Our target is a DUF192 domain-containing protein from Actinomycetes, or possibly one domain of it. The site combines an exposed strand, a nearby helix and loops bearing hydrophobic side chains.

The target sequence is: MARWRDGHGTLTVHRPGGEVCVPVELAVSYRARTRGLLGRDAVQGALLLSPAASVHTFGMRMAIDVAYLDRSLRVLAVRTMAPGRLGLPRLRSRHVLEAGAGVMAGWGLVAGVSVSVG

We start from this 85-residue minibinder: FAIFGGGEDYGLLDNMSEAEIDRVLNAMVDDASEIESEALAERLARRFLRSALGGIKDEAARSRRVDELLSTFLRRLRARKAAAQ

A model of the two together, with the target as the first chain:
């Protein structure tokens, strides 16, 4: 396992106009990763799933934004997922971020942007 | 919910009804519709299905169930792409 543990930290988005910092929950254990945002009607900040190559939203009550990250924490893609959907695994994805639907655009999370977790 | 994070078998389908599994197959087709290579889509779907059926411990039975669901997935994917032409 990488040096991360289940818990809380800060996600920093390294966008061209400056950094945006948001709270992040870390889900790295098998149990945390398989629970995800299940049972939540709202989410504040981001949830980082690591390792992860894709996600599903079966059992979700809300749409979410999903960012796929490569091994260097660079954003490969950002998608909004309705409940009852799934993504097949992406070959380059090693981590996934989840957040409330429509939120990631406000943080500047777009393909090509890098993030860090502290 | 993470999928395929560390090579774990997630068992997603182990407790689903046939109707729920059918919805998952349709979701797989929706996601795969943008993948040009059918061979790639098949490989990714097979990886997903093997993990999702982790509760079937008999490898022969697991393989048969994977092949059955994968056959349905591929048939629907091909129909989806034909309709888009």

The binder's first strand lies along target residues Ala53 to His56, its following loop meets the target's Tyr30 and Arg33, and its helices cover the target's Phe58, Leu86 and Leu88. All structures and binding changes here are computed, and none is measured in the lab.

Each mutant is built on and compared with the best design so far, the template, and its substitutions are kept only if it ranks higher. Substituted residues always belong to the binder, and the partners they touch belong to the target.

## Mutant 1: position 2

We begin with arginine in place of Ala2, a strand residue that packs against Arg33 and Leu49 and shares a backbone hydrogen bond with Arg33. Predicted affinity decreases, and no reliable pose emerges. A long, positive side chain probably fits poorly beside the target's own arginine.

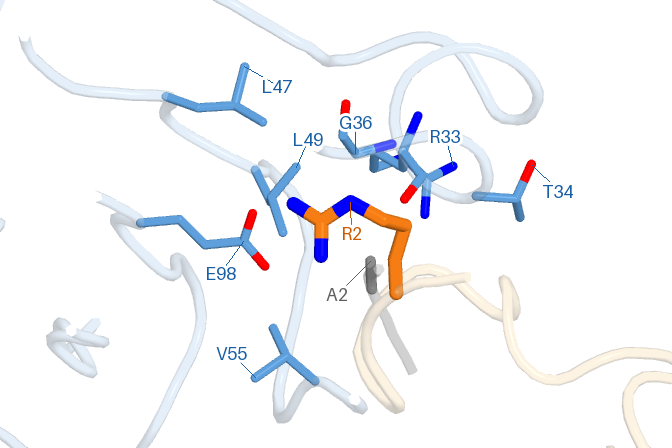
Arginine (orange) in place of Ala2 (gray), overlaid on the template's pose, with target residues including Arg33 and Leu49 in blue. In every panel, a dashed line is a polar contact in that particular model; the discussion ignores those that don't recur across predictions.

## Mutant 2: positions 6 and 12

In the loop, we put aspartate in place of Gly6, which grazes Pro51, and valine in place of Leu12, which rests on His56. This mutant ranks lower, its placement uncertain. Either lost flexibility or valine's shorter reach could be responsible.

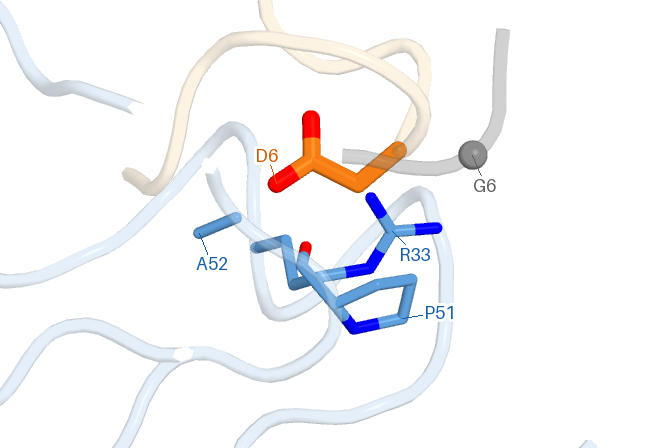
Aspartate in place of Gly6, overlaid on the template's pose near target Pro51 and Ala52.

## Mutant 3: positions 8, 24 and 27

Next come arginine in place of Glu8, the loop's salt-bridge partner for Arg33, proline in place of Val24, and arginine in place of Ala27. Both first-helix residues contact Phe58, and Ala27 also meets Leu86. The modelled interface deteriorates, leaving no dependable pose. Charge repulsion, a distorted helix and crowding are all plausible.

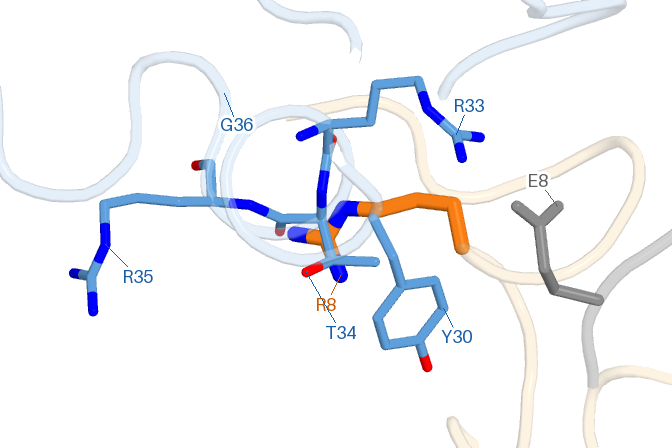
Arginine in place of Glu8, overlaid on the template's pose near target Tyr30 and Arg33.

## Mutant 4: positions 5 and 24

Here we have arginine in place of Gly5, which brushes Pro51 through Ala53, and leucine in place of Val24, which leans on Phe58. Predicted affinity is lower. The pose is unresolved, so we can only suspect that added bulk interferes.

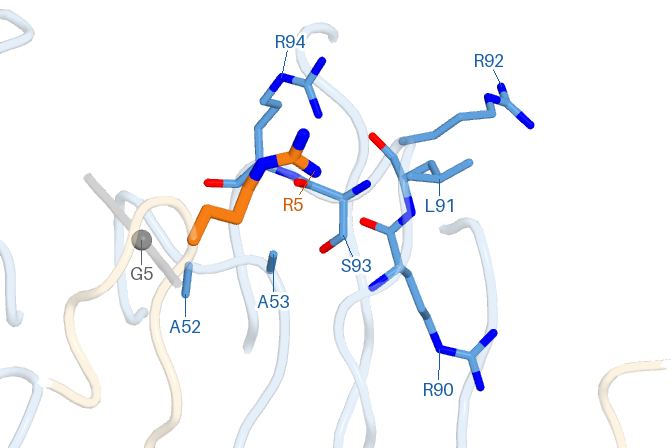
Arginine in place of Gly5, overlaid on the template's pose near target Ala52, Ala53 and Arg92.

## Mutant 5: positions 2, 3 and 32

Now take methionine in place of Ala2, beside Arg33 and Leu49; phenylalanine in place of Ile3, which pairs with the target strand and packs on Ser54 through His56; and glutamine in place of Ala32, which skims Leu88. The mutant ranks lower and finds no convincing pose. The larger side chains may crowd the paired strands.

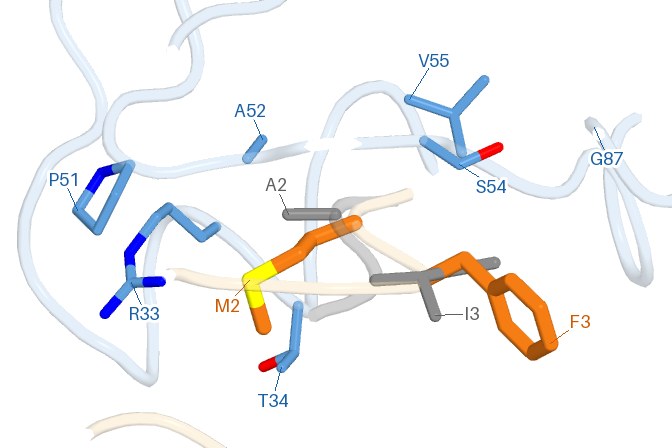
Phenylalanine in place of Ile3 and methionine in place of Ala2, with target Arg33, Ser54 and Val55.

## Mutant 6: positions 6, 8 and 10

This mutant has phenylalanine in place of Gly6, near Pro51; aspartate in place of Glu8, which bridges to Arg33; and phenylalanine in place of Tyr10, which packs on Tyr30 and Thr34 and hydrogen-bonds to Arg33. Predicted affinity decreases, with no clear pose. Shortening the acid and removing the hydroxyl could both loosen the hold on Arg33.

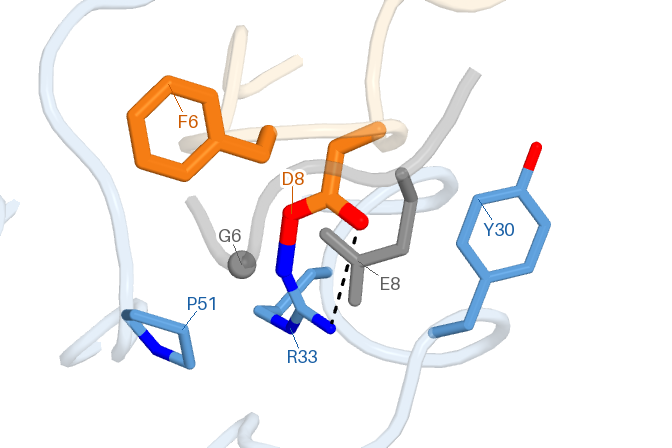
Aspartate in place of Glu8 and phenylalanine in place of Gly6, with target Tyr30, Arg33 and Pro51.

## Mutant 7: positions 1, 2 and 3

Along the strand, we put isoleucine in place of Phe1, glutamine in place of Ala2 and alanine in place of Ile3. Phe1 packs on Thr34, Arg35, Leu38 and His56, its backbone bonding to His56 and Glu98. Ala2 bonds to Arg33, and Ile3 to Ala53 and Ser54.

The modelled interface improves, giving us a new template. The strand slides by one residue: binder Gln2 now pairs with His56, Ala3 takes over Arg33 and Leu49, and Phe4 pairs with Ser54. Ile1 makes only light contact, and binder Met28 loses its packing on Leu86. Alanine thus still sits beside Arg33, which suggests that this spot suits a small side chain. No single substitution can be credited.

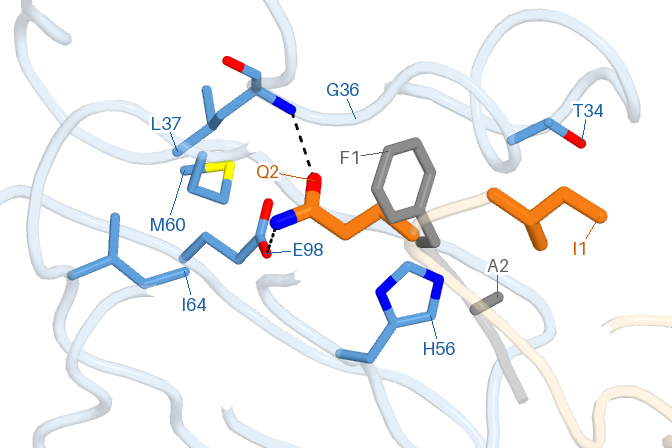
Isoleucine in place of Phe1 and glutamine in place of Ala2, with the old binder overlaid on the new pose near target His56 and Glu98.

## Mutant 8: position 34

We try leucine in place of Glu34, a first-helix residue that forms a salt bridge with Arg79. Predicted affinity decreases sharply, and the pose becomes unreliable. Leucine cannot pair with arginine, so the bridge appears important.

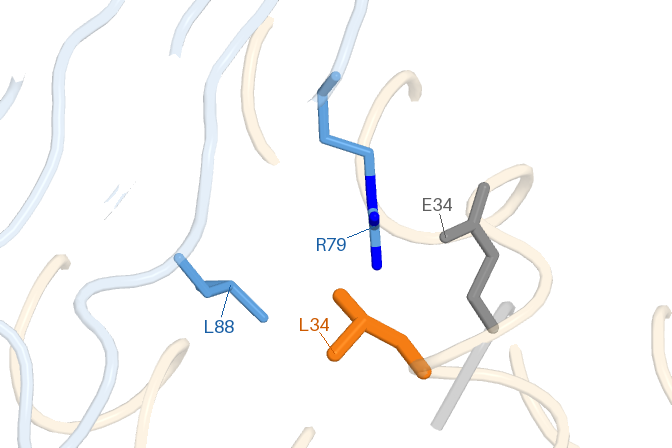
Leucine in place of Glu34, overlaid on the template's pose near target Arg79 and Leu88.

## Mutant 9: positions 10, 12 and 34

Consider arginine in place of Tyr10, lysine in place of Leu12 and lysine in place of Glu34. The old residues engage Tyr30 and Arg33, His56, and Arg79, respectively. This mutant ranks far lower, without a settled pose. It again removes the Arg79 bridge, and its positive charges are probably unwelcome on this arginine-rich surface.

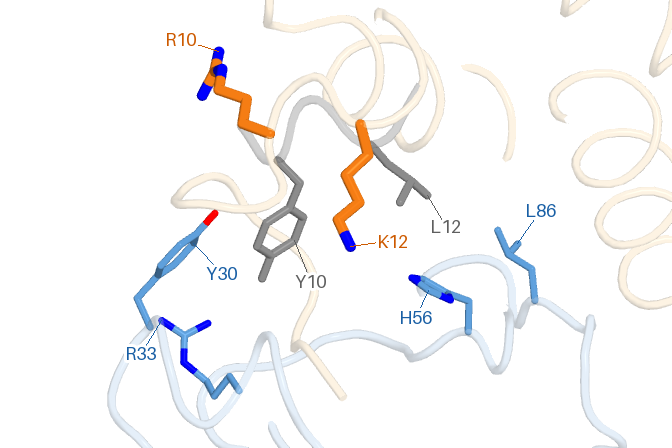
Arginine in place of Tyr10 and lysine in place of Leu12, overlaid on the template's pose near target Tyr30, Arg33 and His56.

## Mutant 10: positions 31, 35 and 47

We put alanine in place of Asp31, tryptophan in place of Ile35 and phenylalanine in place of Arg47. Asp31, on the first helix, packs on Gly87 and Leu88, hydrogen-bonds to the Leu88 backbone and bridges to Arg90. Ile35 has no steady partner, and Arg47 grazes Arg90 and Leu91. Predicted affinity is lower and the pose doubtful. Losing aspartate's polar bonds is a likely contributor.

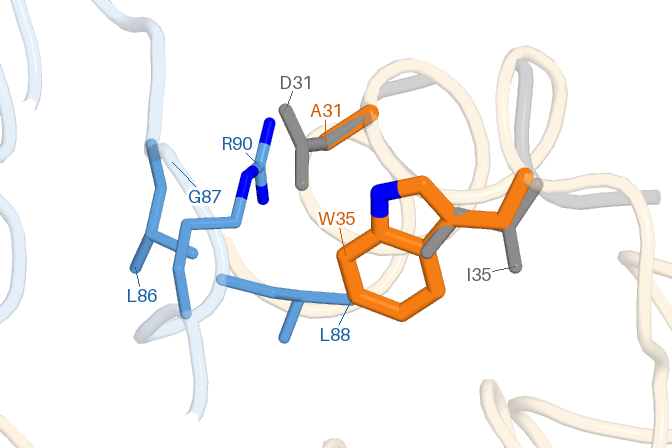
Alanine in place of Asp31 and tryptophan in place of Ile35, overlaid on the template's pose near target Leu88 and Arg90.

## Mutant 11: positions 3 and 5

Next is tyrosine in place of Ala3, now against Arg33 and Leu49, with aspartate in place of Gly5, which brushes Ala53. The modelled interface deteriorates. Tyr3 only skims Ser54, and Asp5 only skims Pro51 and Ala53. Binder Met28 regains Leu86, but Gln2 and Phe4 lose their backbone bonds to the target strand. The ring may be too large for alanine's spot.

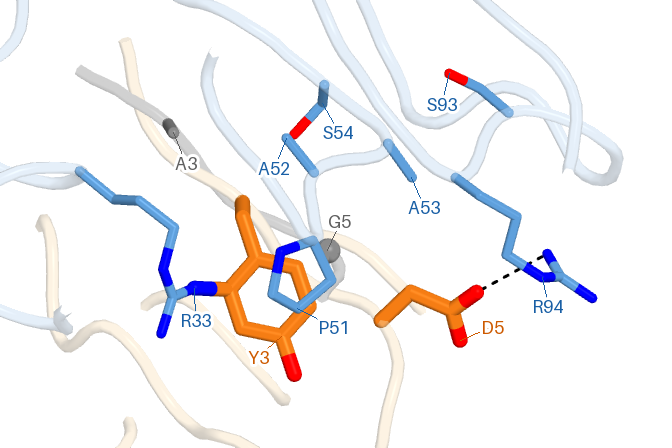
Tyrosine in place of Ala3 and aspartate in place of Gly5, with target Arg33, Ala53 and Ser54.

## Mutant 12: positions 1 and 30

Here we use serine in place of Ile1, lightly touching Thr34, Leu38 and His56, and serine in place of Asp30, lightly touching Arg85. The mutant ranks lower, with no trustworthy pose. Such faint contacts do not readily explain the result.

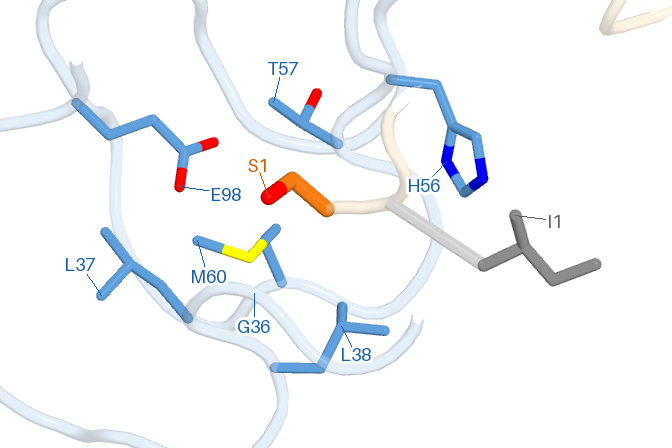
Serine in place of Ile1, overlaid on the template's pose near target Leu38, His56 and Glu98.

## Mutant 13: positions 3 and 31

This time tyrosine in place of Ala3, beside Arg33 and Leu49, accompanies glutamate in place of Asp31, the partner of Leu88 and Arg90. Predicted affinity decreases, and placement is uncertain. Either enlarged side chain could disturb the fit.

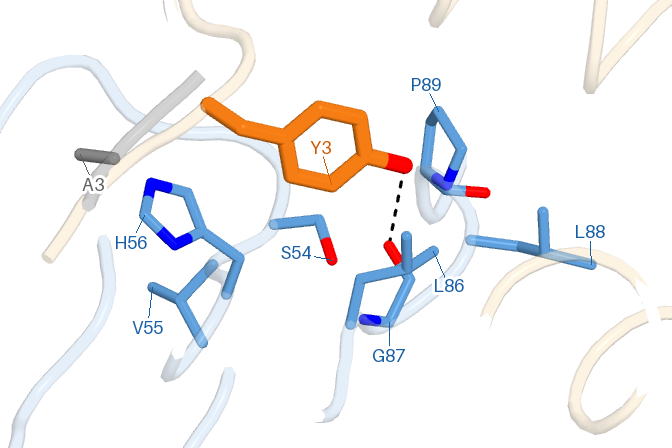
Tyrosine in place of Ala3, with target Ser54, Val55 and His56.

## Mutant 14: positions 3 and 10

We pair tyrosine in place of Ala3, again beside Arg33 and Leu49, with serine in place of Tyr10, which contacts Tyr30 and Arg33. Predicted affinity is lower, with no firm pose. Serine would give up aromatic packing, although Tyr3, never tested alone, is also a suspect.

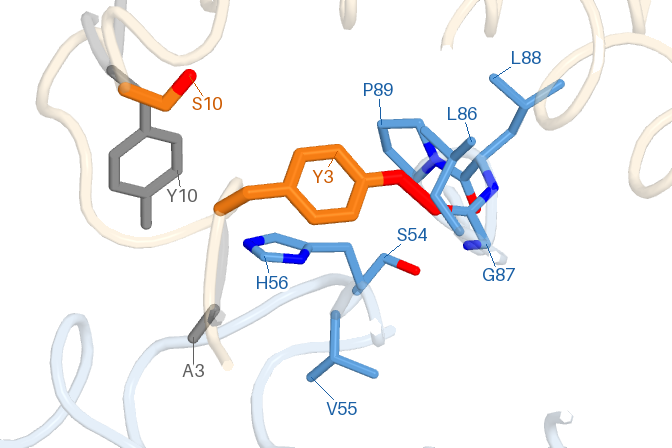
Tyrosine in place of Ala3 in the mutant carrying Ser10, with target Val55, His56 and Pro89.

## Mutant 15: position 44

On the second helix, we put alanine in place of Leu44, which packs on Leu88 and Leu91. Predicted affinity increases, and this becomes the template. Ala44 only brushes Leu88 and Pro89, so added packing here is not the explanation. Perhaps less bulk lets the helices settle against the target loop.

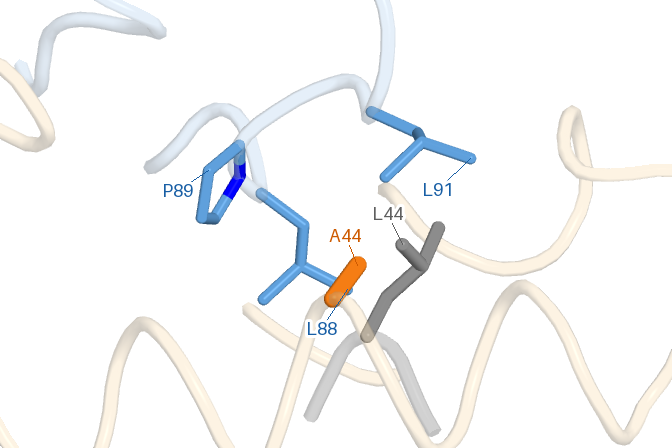
Alanine in place of Leu44, with target Leu88, Pro89 and Leu91.

## Mutant 16: position 31

Now glutamate in place of Asp31 appears alone. The aspartate packs on Leu86 through Leu88, bonds to the Leu88 backbone and bridges to Arg90. The modelled interface deteriorates severely, and no reliable pose remains. Because the charge is unchanged, side-chain length seems critical.

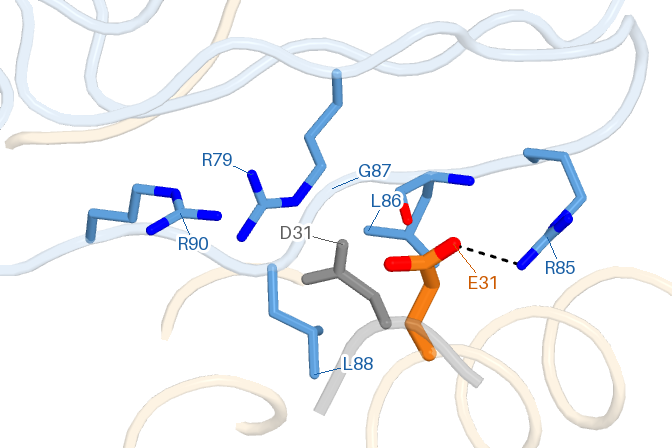
Glutamate in place of Asp31, with target Gly87, Leu88 and Arg90.

## Mutant 17: positions 2 and 81

We put alanine in place of Gln2, which pairs with His56, and arginine in place of Lys81, a third-helix residue with no steady target contact. The mutant ranks higher, and both substitutions stay.

The strand slides back. Binder Ala2 takes the Arg33 bond from Ala3, while Ile1 packs on Leu38 and bonds through its backbone to His56 and Glu98. Binder Ala3 gives up Leu49, and Phe4 its packing on Ser54. Arg81 still has no steady partner, so position 2 is the likelier cause, though it is not isolated.

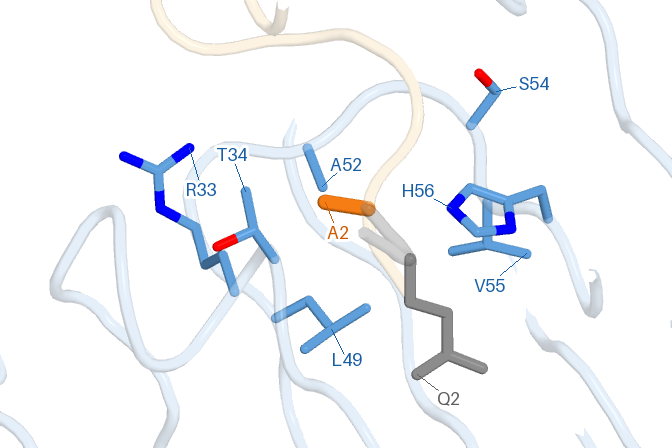
Alanine in place of Gln2, with target Arg33, Leu49 and His56.

## What this target wants

Mutant 17 is the best design overall, ranking far higher than the start, with a confidently predicted interface. It carries Ile1, Ala3, Ala44 and Arg81.

Its sequence is: IAAFGGGEDYGLLDNMSEAEIDRVLNAMVDDASEIESEALAERAARRFLRSALGGIKDEAARSRRVDELLSTFLRRLRARRAAAQ

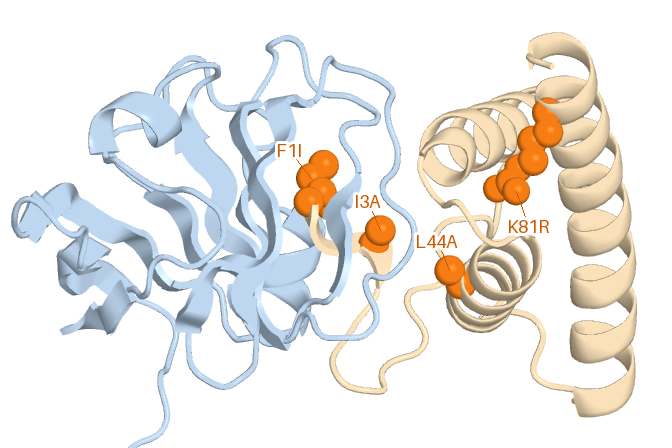
The final complex, with the target pale blue, the binder pale orange and side chains that differ from the start as orange spheres.

The predictions favor a binder strand that bonds through its backbone to target Arg33, Ala53, Ser54 and His56. It has hydrophobic Ile1 against target Leu38 and Met60, followed by small residues at positions 2 and 3.

They also favor acids facing the target's arginines: binder Glu34 for Arg79, and specifically aspartate at binder position 31 for Arg90 and the Leu88 backbone. Binder Glu8 and Tyr10 hold target Arg33 and Tyr30, though neither is tested alone.

Hydrophobic binder residues complete the modelled interface, with Leu12 on target His56, Val24 on Phe58, and Met28 and Phe48 on Leu86 and Leu88. At binder position 44, alanine is preferred to leucine. The predictions argue against bulk in the strand position beside target Arg33, positive charge facing the target's arginines, and removing or lengthening the acids that anchor the binder's first helix.